The target is an archaeal protein of the AbiEii/AbiGii toxin family of nucleotidyl transferases, possibly a single domain of it. Its site spans helices, strands and loops, mixing hydrophobic patches with both acidic and basic side chains.

Target sequence: MLTSQELKSYAHLRRIKLIDQAWKDYLQDLTLHLLYKKYPQILFRGGTCIWKVMKGDRFSEDLDLCLDTIPNTLDTHLVKELKLFGFTCTILKKKQTANMLFLHFGITSPAHPREITISIEILMSKSCDQTIKTLMLYSPYPDIPPIEVRVPSREDIIVDKISAIIQRNKARDVHDLYLLLKQGGTIDSTLVSRKILGFTPEKLKEKIIEKKILWKSLEPLIVTKLPSLEEEMKYILSFFT

Starting minibinder, 76 residues: HLSPEEREEAEEEKRYLIRIMIHYLLEVPKDYEFKAKKAIEYYKNGEIEKAIDIIEEIAEDQGDEFERVIYELRRL

Predicted structure:
Amino acid sequence: MLTSQELKSYAHLRRIKLIDQAWKDYLQDLTLHLLYKKYPQILFRGGTCIWKVMKGDRFSEDLDLCLDTIPNTLDTHLVKELKLFGFTCTILKKKQTANMLFLHFGITSPAHPREITISIEILMSKSCDQTIKTLMLYSPYPDIPPIEVRVPSREDIIVDKISAIIQRNKARDVHDLYLLLKQGGTIDSTLVSRKILGFTPEKLKEKIIEKKILWKSLEPLIVTKLPSLEEEMKYILSFFT
Amino acid sequence: HLSPEEREEAEEEKRYLIRIMIHYLLEVPKDYEFKAKKAIEYYKNGEIEKAIDIIEEIAEDQGDEFERVIYELRRL
């Protein structure tokens, strides 16, 4: 088991400076490894996928996953596997709906007695109209082997972020979109038209502007320098001209 | 008992969780905007337990993000 000093050192490769975040990031990687070992068909998506796989600069705390069928024993299997790694793990919350499973775990160890929480959200989906990529996730933590992950294509993630900007009030979605485009992503106009009813660039602009009041409070969540909203909006909208 | 280093690390984590809490409170729907502003004001005045109580009222309707932050704050 890694010491907290060793863990903090490896977490700096991801620009993580807080010890509790370092433990959370480590346990997220370990959890992914353990889940993929039993359920290799898992689709890994969302903000934590951007953070871990798409070179994101926003630490993200939820594991957002997709499976065709959610096994009844998934949570107890994960608890058992974490115990074999030397962790004390309890299920703090389990909430299941018709197509969703929410799990919160509390995890302690001799190396870090203060409890770390891991949040997992699993969407049940029998079909996916996204292009799926199989990639290797290389954890900076030496006791976690490379993880073969299934992720949506960058272009599918971009369209999902455009949809999220329009549908919800979260400034982080604008920054995620900006980052994915800056990294060489593109906007698939056919996919946008298919997935976002009545989309116009003017509507996207309106929704981005609505995030202005949130923008300064986003800064502590970003590990790099956060550009102004105006700079990010100008860049994003340039893809529609 | 915590060492001086362990105390400083716990305080840094507490400050981080509070920044996350404030960011989430600014994202709440208009129906909760008054309660969210009140929670931020209580926190700024050092009335942490009153702030957490209001956040718990919001959390019943806003999902697990608030519940997780409250849980982590209370154990620091």

Nothing was measured in a lab, so every structure and outcome here is a computed prediction.

The starting binder used two helices. Helix 1 ran from target Lys8, Leu18 and Ile19, past Pro220 and Leu221, to Lys170 and Arg172. Helix 4 shared that basic pair and also faced target Lys24, Glu61, Leu92, Lys93 and Glu115. Each candidate was built on and compared with the reference, meaning the best design up to that point.

## Candidate 1: positions 26 and 71

For leucine 26 to lysine together with tyrosine 71 to arginine, predicted binding was far lower. Binder Leu26 had only grazed target Asn169, Leu214 and Ser217, whereas Tyr71 had rested against target Leu92, Glu115 and Thr117 and hydrogen-bonded to Glu115. The candidate could not be placed reliably on the target. Losing the aromatic ring was a plausible cause, but the two edits could not be separated.

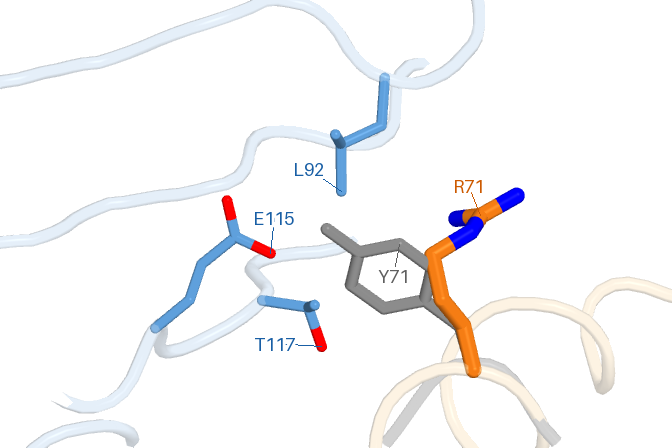
Tyrosine 71 to arginine, overlaid on the reference pose near target Leu92, Glu115 and Thr117, with the old side chain gray, the new one orange and target residues blue. Only one of the repeated predictions is pictured each time, with dashes for its possible hydrogen bonds; the text follows the consensus of the predictions, so the two can differ.

## Candidate 2: position 75

The arginine 75 to glutamate variant was predicted to bind far worse. On helix 4, Arg75 had hydrogen-bonded to the backbone of target Glu115. No dependable complex emerged, but glutamate cannot donate such a bond, and its charge probably sat badly beside an acidic target residue.

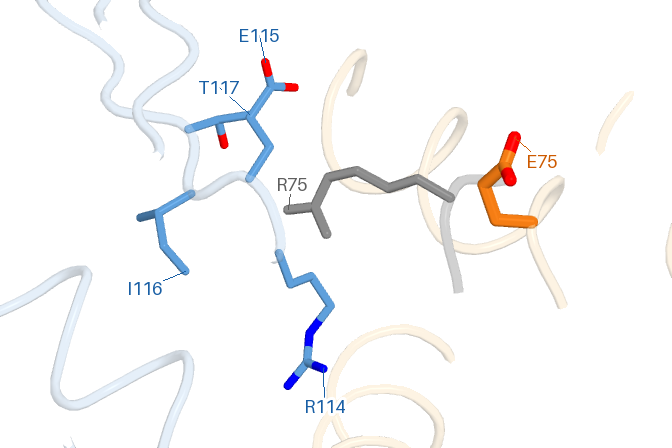
Arginine 75 to glutamate, overlaid on the reference pose beside target Arg114, Glu115, Ile116 and Thr117.

## Candidate 3: position 68

Arginine 68 to glutamine came out as a predicted impairment. Arg68, also on helix 4, had lain against target Glu61 and formed a salt bridge with it, despite the like charge of target Lys24 nearby. The glutamine variant's placement was uncertain. The bridge was probably worth more than any repulsion that a neutral side chain relieved.

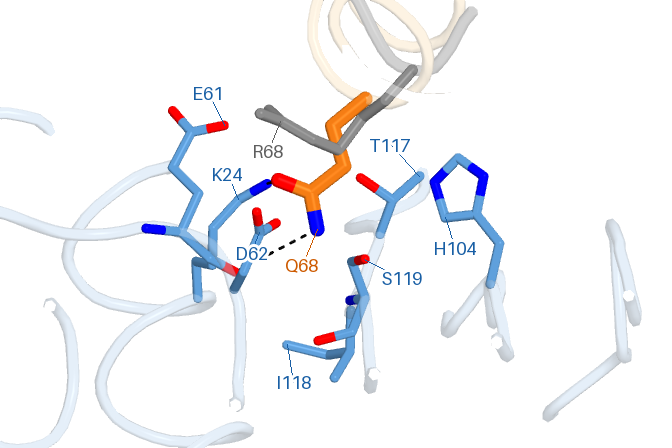
Arginine 68 to glutamine, with target residues including Lys24, Glu61 and Asp62.

## Candidate 4: position 27

The computed affinity with glutamate 27 to tryptophan trailed that of the reference by a wide margin. From helix 1, Glu27 had made salt bridges to target Lys170 and Arg172 and touched Leu214. The candidate had no trustworthy bound arrangement. A large neutral ring could not replace either bridge and may also have crowded the site.

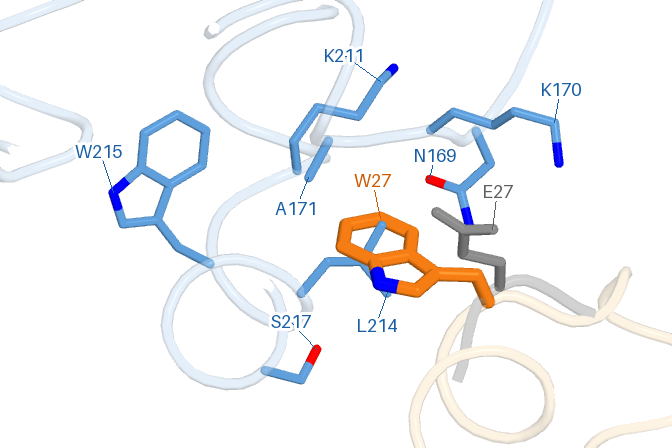
Glutamate 27 to tryptophan, overlaid on the reference pose among target residues including Asn169, Lys170 and Leu214.

## Candidate 5: position 65

With glutamate 65 to arginine in place, the binder was predicted to fall far short of the reference. Glu65 had reached from helix 4 to pair with the same target Lys170 and Arg172, though it also sat near target Asp62. The new contacts could not be established, but a positive charge facing two basic residues likely turned attraction into repulsion.

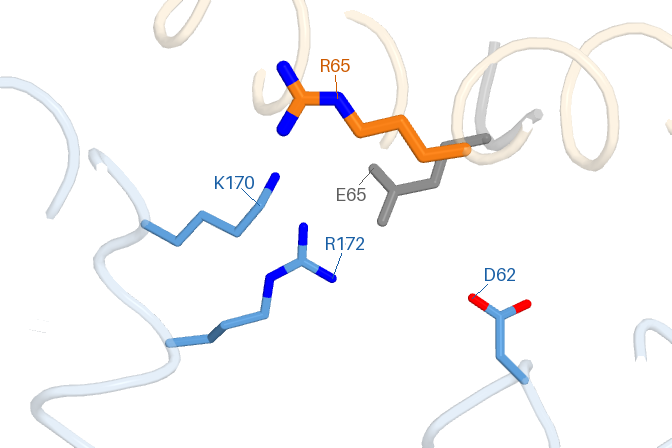
Glutamate 65 to arginine, overlaid on the reference pose with target Asp62, Lys170 and Arg172.

## Candidate 6: position 16

The predicted change in binding for tyrosine 16 to tryptophan was a decrease. Midway along helix 1, Tyr16 had nestled against target Leu18 and Gln21 and hydrogen-bonded to the latter. Tryptophan gave no convincing fit, perhaps because it is bulkier and lacks the hydroxyl. The starting design remained the reference.

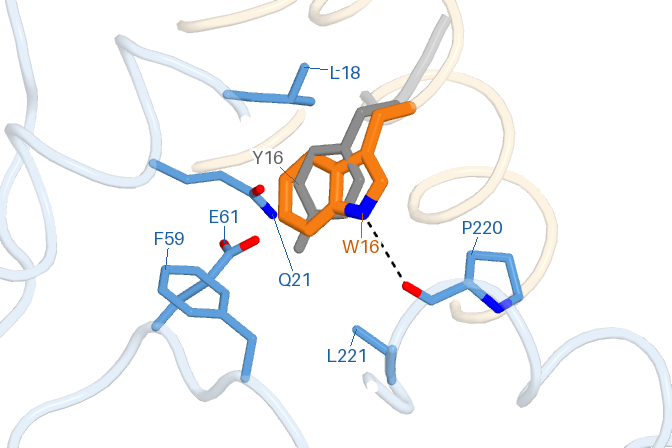
Tyrosine 16 to tryptophan, with target residues including Leu18, Gln21 and Pro220.

## Candidate 7: position 9

For glutamate 9 to tryptophan, predicted binding was far higher. Early in helix 1, Glu9 had formed a salt bridge with target Lys8 and touched Ile19. Trp9 gave up the bridge, kept Ile19 and reached target Ser4. Elsewhere, binder Leu2 and Glu6 met target Pro113, and binder Arg68 met target His104.

An exposed salt bridge often contributes little because water competes for both charges, so the broad ring and the extra packing may have been a good trade. This candidate became the reference.

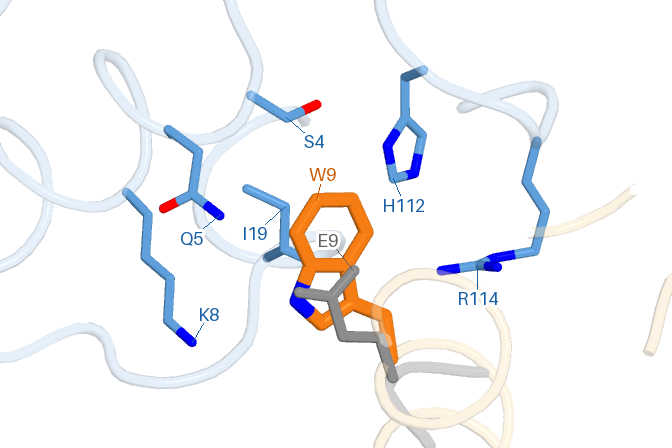
Glutamate 9 to tryptophan, with target residues including Ser4, Lys8 and Ile19.

## Candidate 8: positions 13 and 71

The variant combining glutamate 13 to tyrosine with tyrosine 71 to histidine was expected to bind better. On helix 1, Glu13 had pressed its negative charge against target Asp20, and Tyr13 kept that contact without the charge. His71 still touched target Leu92 and hydrogen-bonded to Glu115, but no longer packed against Glu115 or Thr117. Among other shifts, binder Asp64 traded target Phe102 for His104, and binder Glu6 left target Pro113.

Relief of repulsion was a reasonable explanation, although this pair alone could not assign credit. Both edits were carried forward.

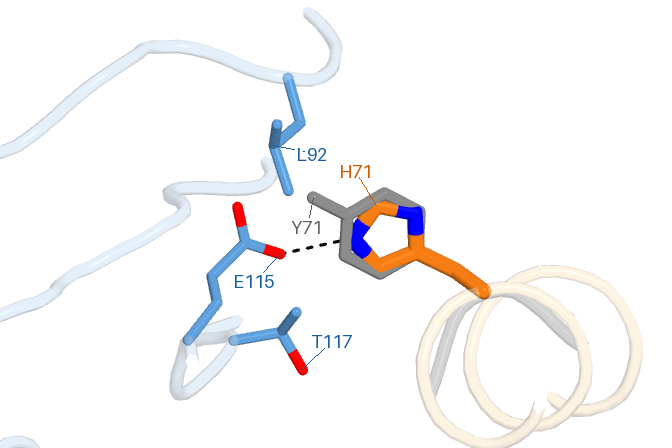
Tyrosine 71 to histidine, with target Leu92, Glu115 and Thr117.

## Candidate 9: positions 19 and 72

Arginine 19 to lysine plus glutamate 72 to arginine amounted to a large predicted impairment. Arg19 on helix 1 had leaned on target Pro220. Glu72 on helix 4 had formed a salt bridge with target Lys24 and a hydrogen bond with Thr117, close to target Glu61. The prediction did not settle on a bound position. The charge reversal was the more drastic edit, but either could have contributed, and neither was kept.

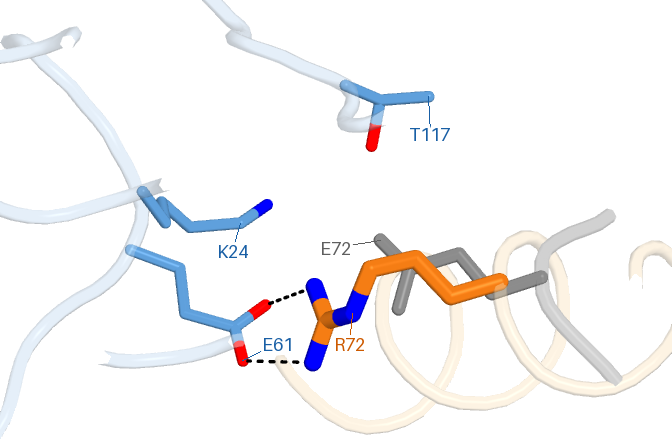
Glutamate 72 to arginine, with target Lys24, Glu61 and Thr117.

## Candidate 10: position 9

The modelled affinity with tryptophan 9 to glutamate roughly equalled that of the reference. Glu9 lost target Ser4, kept Ile19 and recovered the Lys8 salt bridge. Binder Glu12 gained contact with target Leu18, while binder Glu65 came near the like charge of target Asp62.

The contacts did not explain why undoing a large gain cost so little. Tryptophan's value may have depended on the rest of the binder, which now carried Tyr13 and His71. The reference kept Trp9.

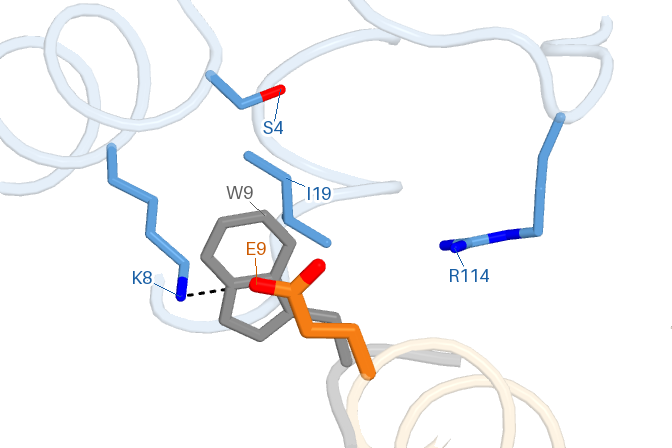
Tryptophan 9 to glutamate, with target Ser4, Lys8, Ile19 and Arg114.

## Candidate 11: position 10

With alanine 10 to tyrosine in place, the binder underperformed the reference in the prediction. Both side chains touched target Arg114 from helix 1. The candidate even added contacts, from binder Trp9 to target Lys8 and from binder Glu12 and Tyr13 to target Leu18. These did not account for the decline, so a busier interface was no guarantee of a better one. Ala10 stayed.

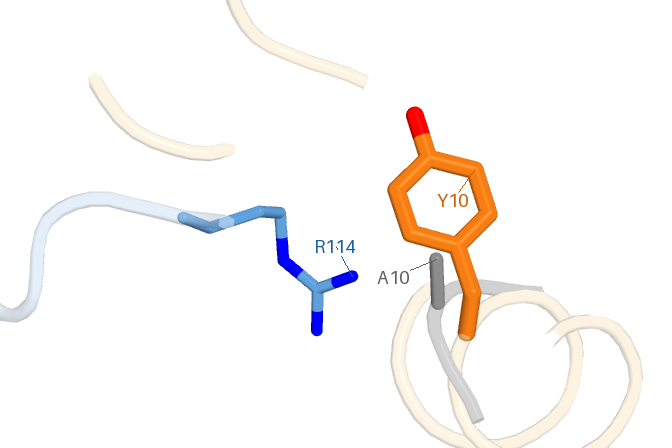
Alanine 10 to tyrosine, beside target Arg114.

## Candidate 12: position 13

The computed change in binding for tyrosine 13 to threonine was a large decrease. Like Tyr13, Thr13 touched target Asp20, and it added a hydrogen bond to it. Since both residues are neutral, avoiding a negative charge was apparently only part of what mattered here. Tyrosine probably covered more surface, and beta-branched threonine tends to sit poorly in a helix. Tyr13 was retained.

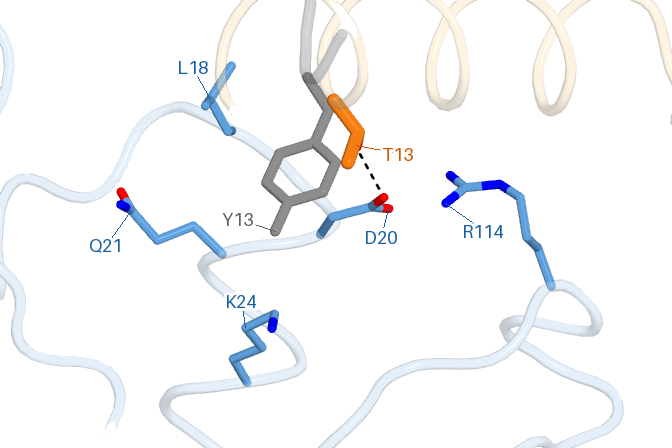
Tyrosine 13 to threonine, with target residues including Leu18, Asp20 and Gln21.

## Candidate 13: position 72

For glutamate 72 to arginine alone, predicted binding was far lower. Again no reliable complex was obtained. The edit removed the partner of target Lys24 and presumably set a positive charge beside it, which the nearby target Glu61 did not appear to offset. This edit was therefore sufficient for a loss like that of candidate 9, while the effect of binder Lys19 remained unknown.

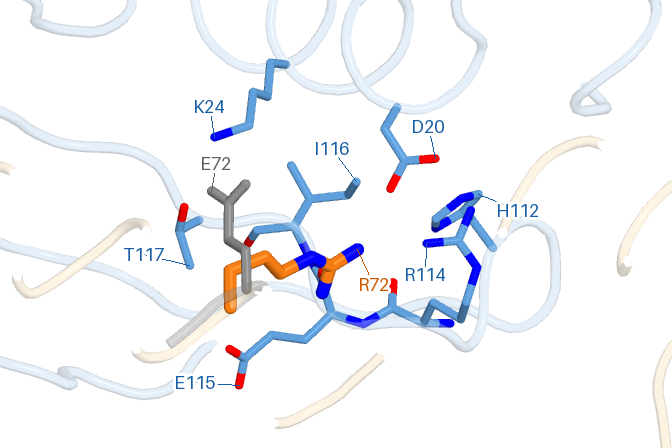
Glutamate 72 to arginine, overlaid on the reference pose among target residues including Lys24, Arg114 and Thr117.

## Candidate 14: position 71

The histidine 71 to tyrosine variant was predicted to bind better. Tyr71 kept the contact with target Leu92 and the hydrogen bond to Glu115, and regained packing against Glu115 and Thr117. Binder Glu6 returned to target Pro113, although binder Arg68 lost a salt bridge to target Asp62 and binder Glu65 moved near that acid.

The longer aromatic side chain seemed to cover this patch more fully, and the candidate became the reference. The result also implied that Tyr13 had driven the gain in candidate 8, despite a cost from His71.

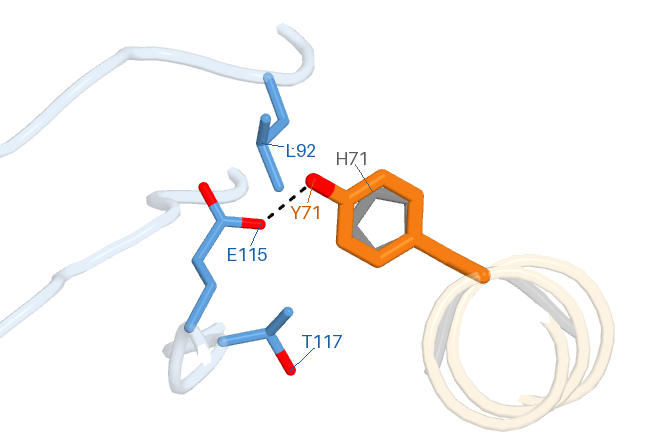
Histidine 71 to tyrosine, with target Leu92, Glu115 and Thr117.

## Candidate 15: position 65

Glutamate 65 to valine registered as a predicted impairment. Val65 made no consistent contact with the target, escaping the like charge of Asp62 but forfeiting the bridges to Lys170 and Arg172. Binder Glu27 also lost its bridge to target Arg172, and binder Arg68 exchanged packing against target Glu61 for polar contacts with Asp62 and Ser119. Together with the arginine variant, this suggested that position 65 needed its negative charge, and the edit was dropped.

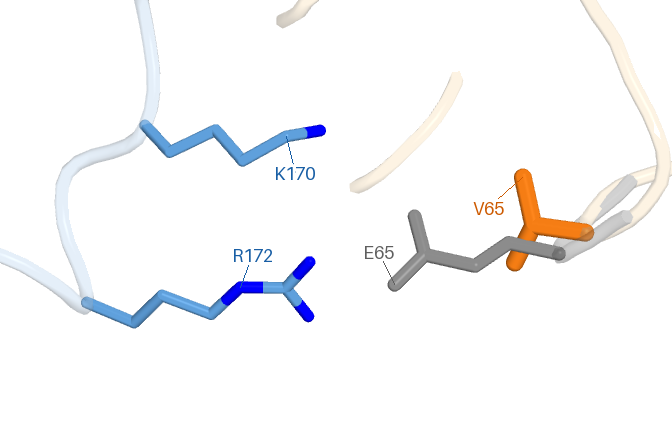
Glutamate 65 to valine, with target Lys170 and Arg172.

## The best design and what the target wants

Candidate 14 ranked highest, with predicted binding far better than that of the start. It differed by two edits, glutamate 9 to tryptophan and glutamate 13 to tyrosine.

Final sequence: HLSPEEREWAEEYKRYLIRIMIHYLLEVPKDYEFKAKKAIEYYKNGEIEKAIDIIEEIAEDQGDEFERVIYELRRL

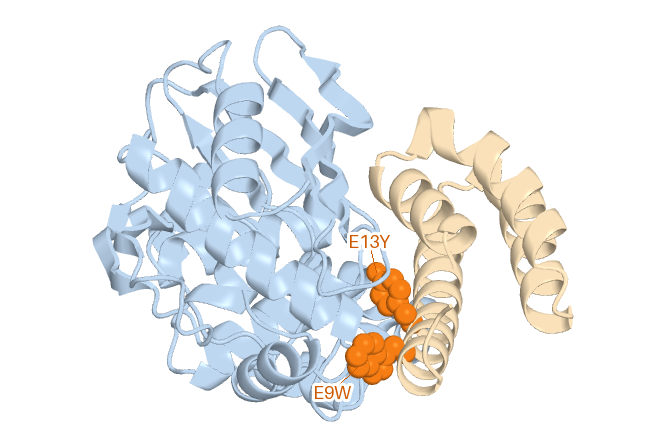
The whole final complex, with the target pale blue, the binder pale orange and the changed side chains, Trp9 and Tyr13, as orange spheres.

The predictions favored tyrosines at binder position 13 against target Asp20, at 16 against Leu18 and Gln21, and at 71 across Leu92, Glu115 and Thr117. Tryptophan at binder position 9, beside target Ser4 and Ile19, helped greatly in one background and made little difference in another.

They also favored matched charges: binder Glu27 and Glu65 facing target Lys170 and Arg172, binder Glu72 facing target Lys24, and binder Arg68 and Arg75 facing target Glu61 and Glu115, respectively. They argued against reversing or neutralizing those charges, even where a like charge lay nearby, and against more bulk at positions 10 and 16, glutamate or threonine at 13, and histidine at 71.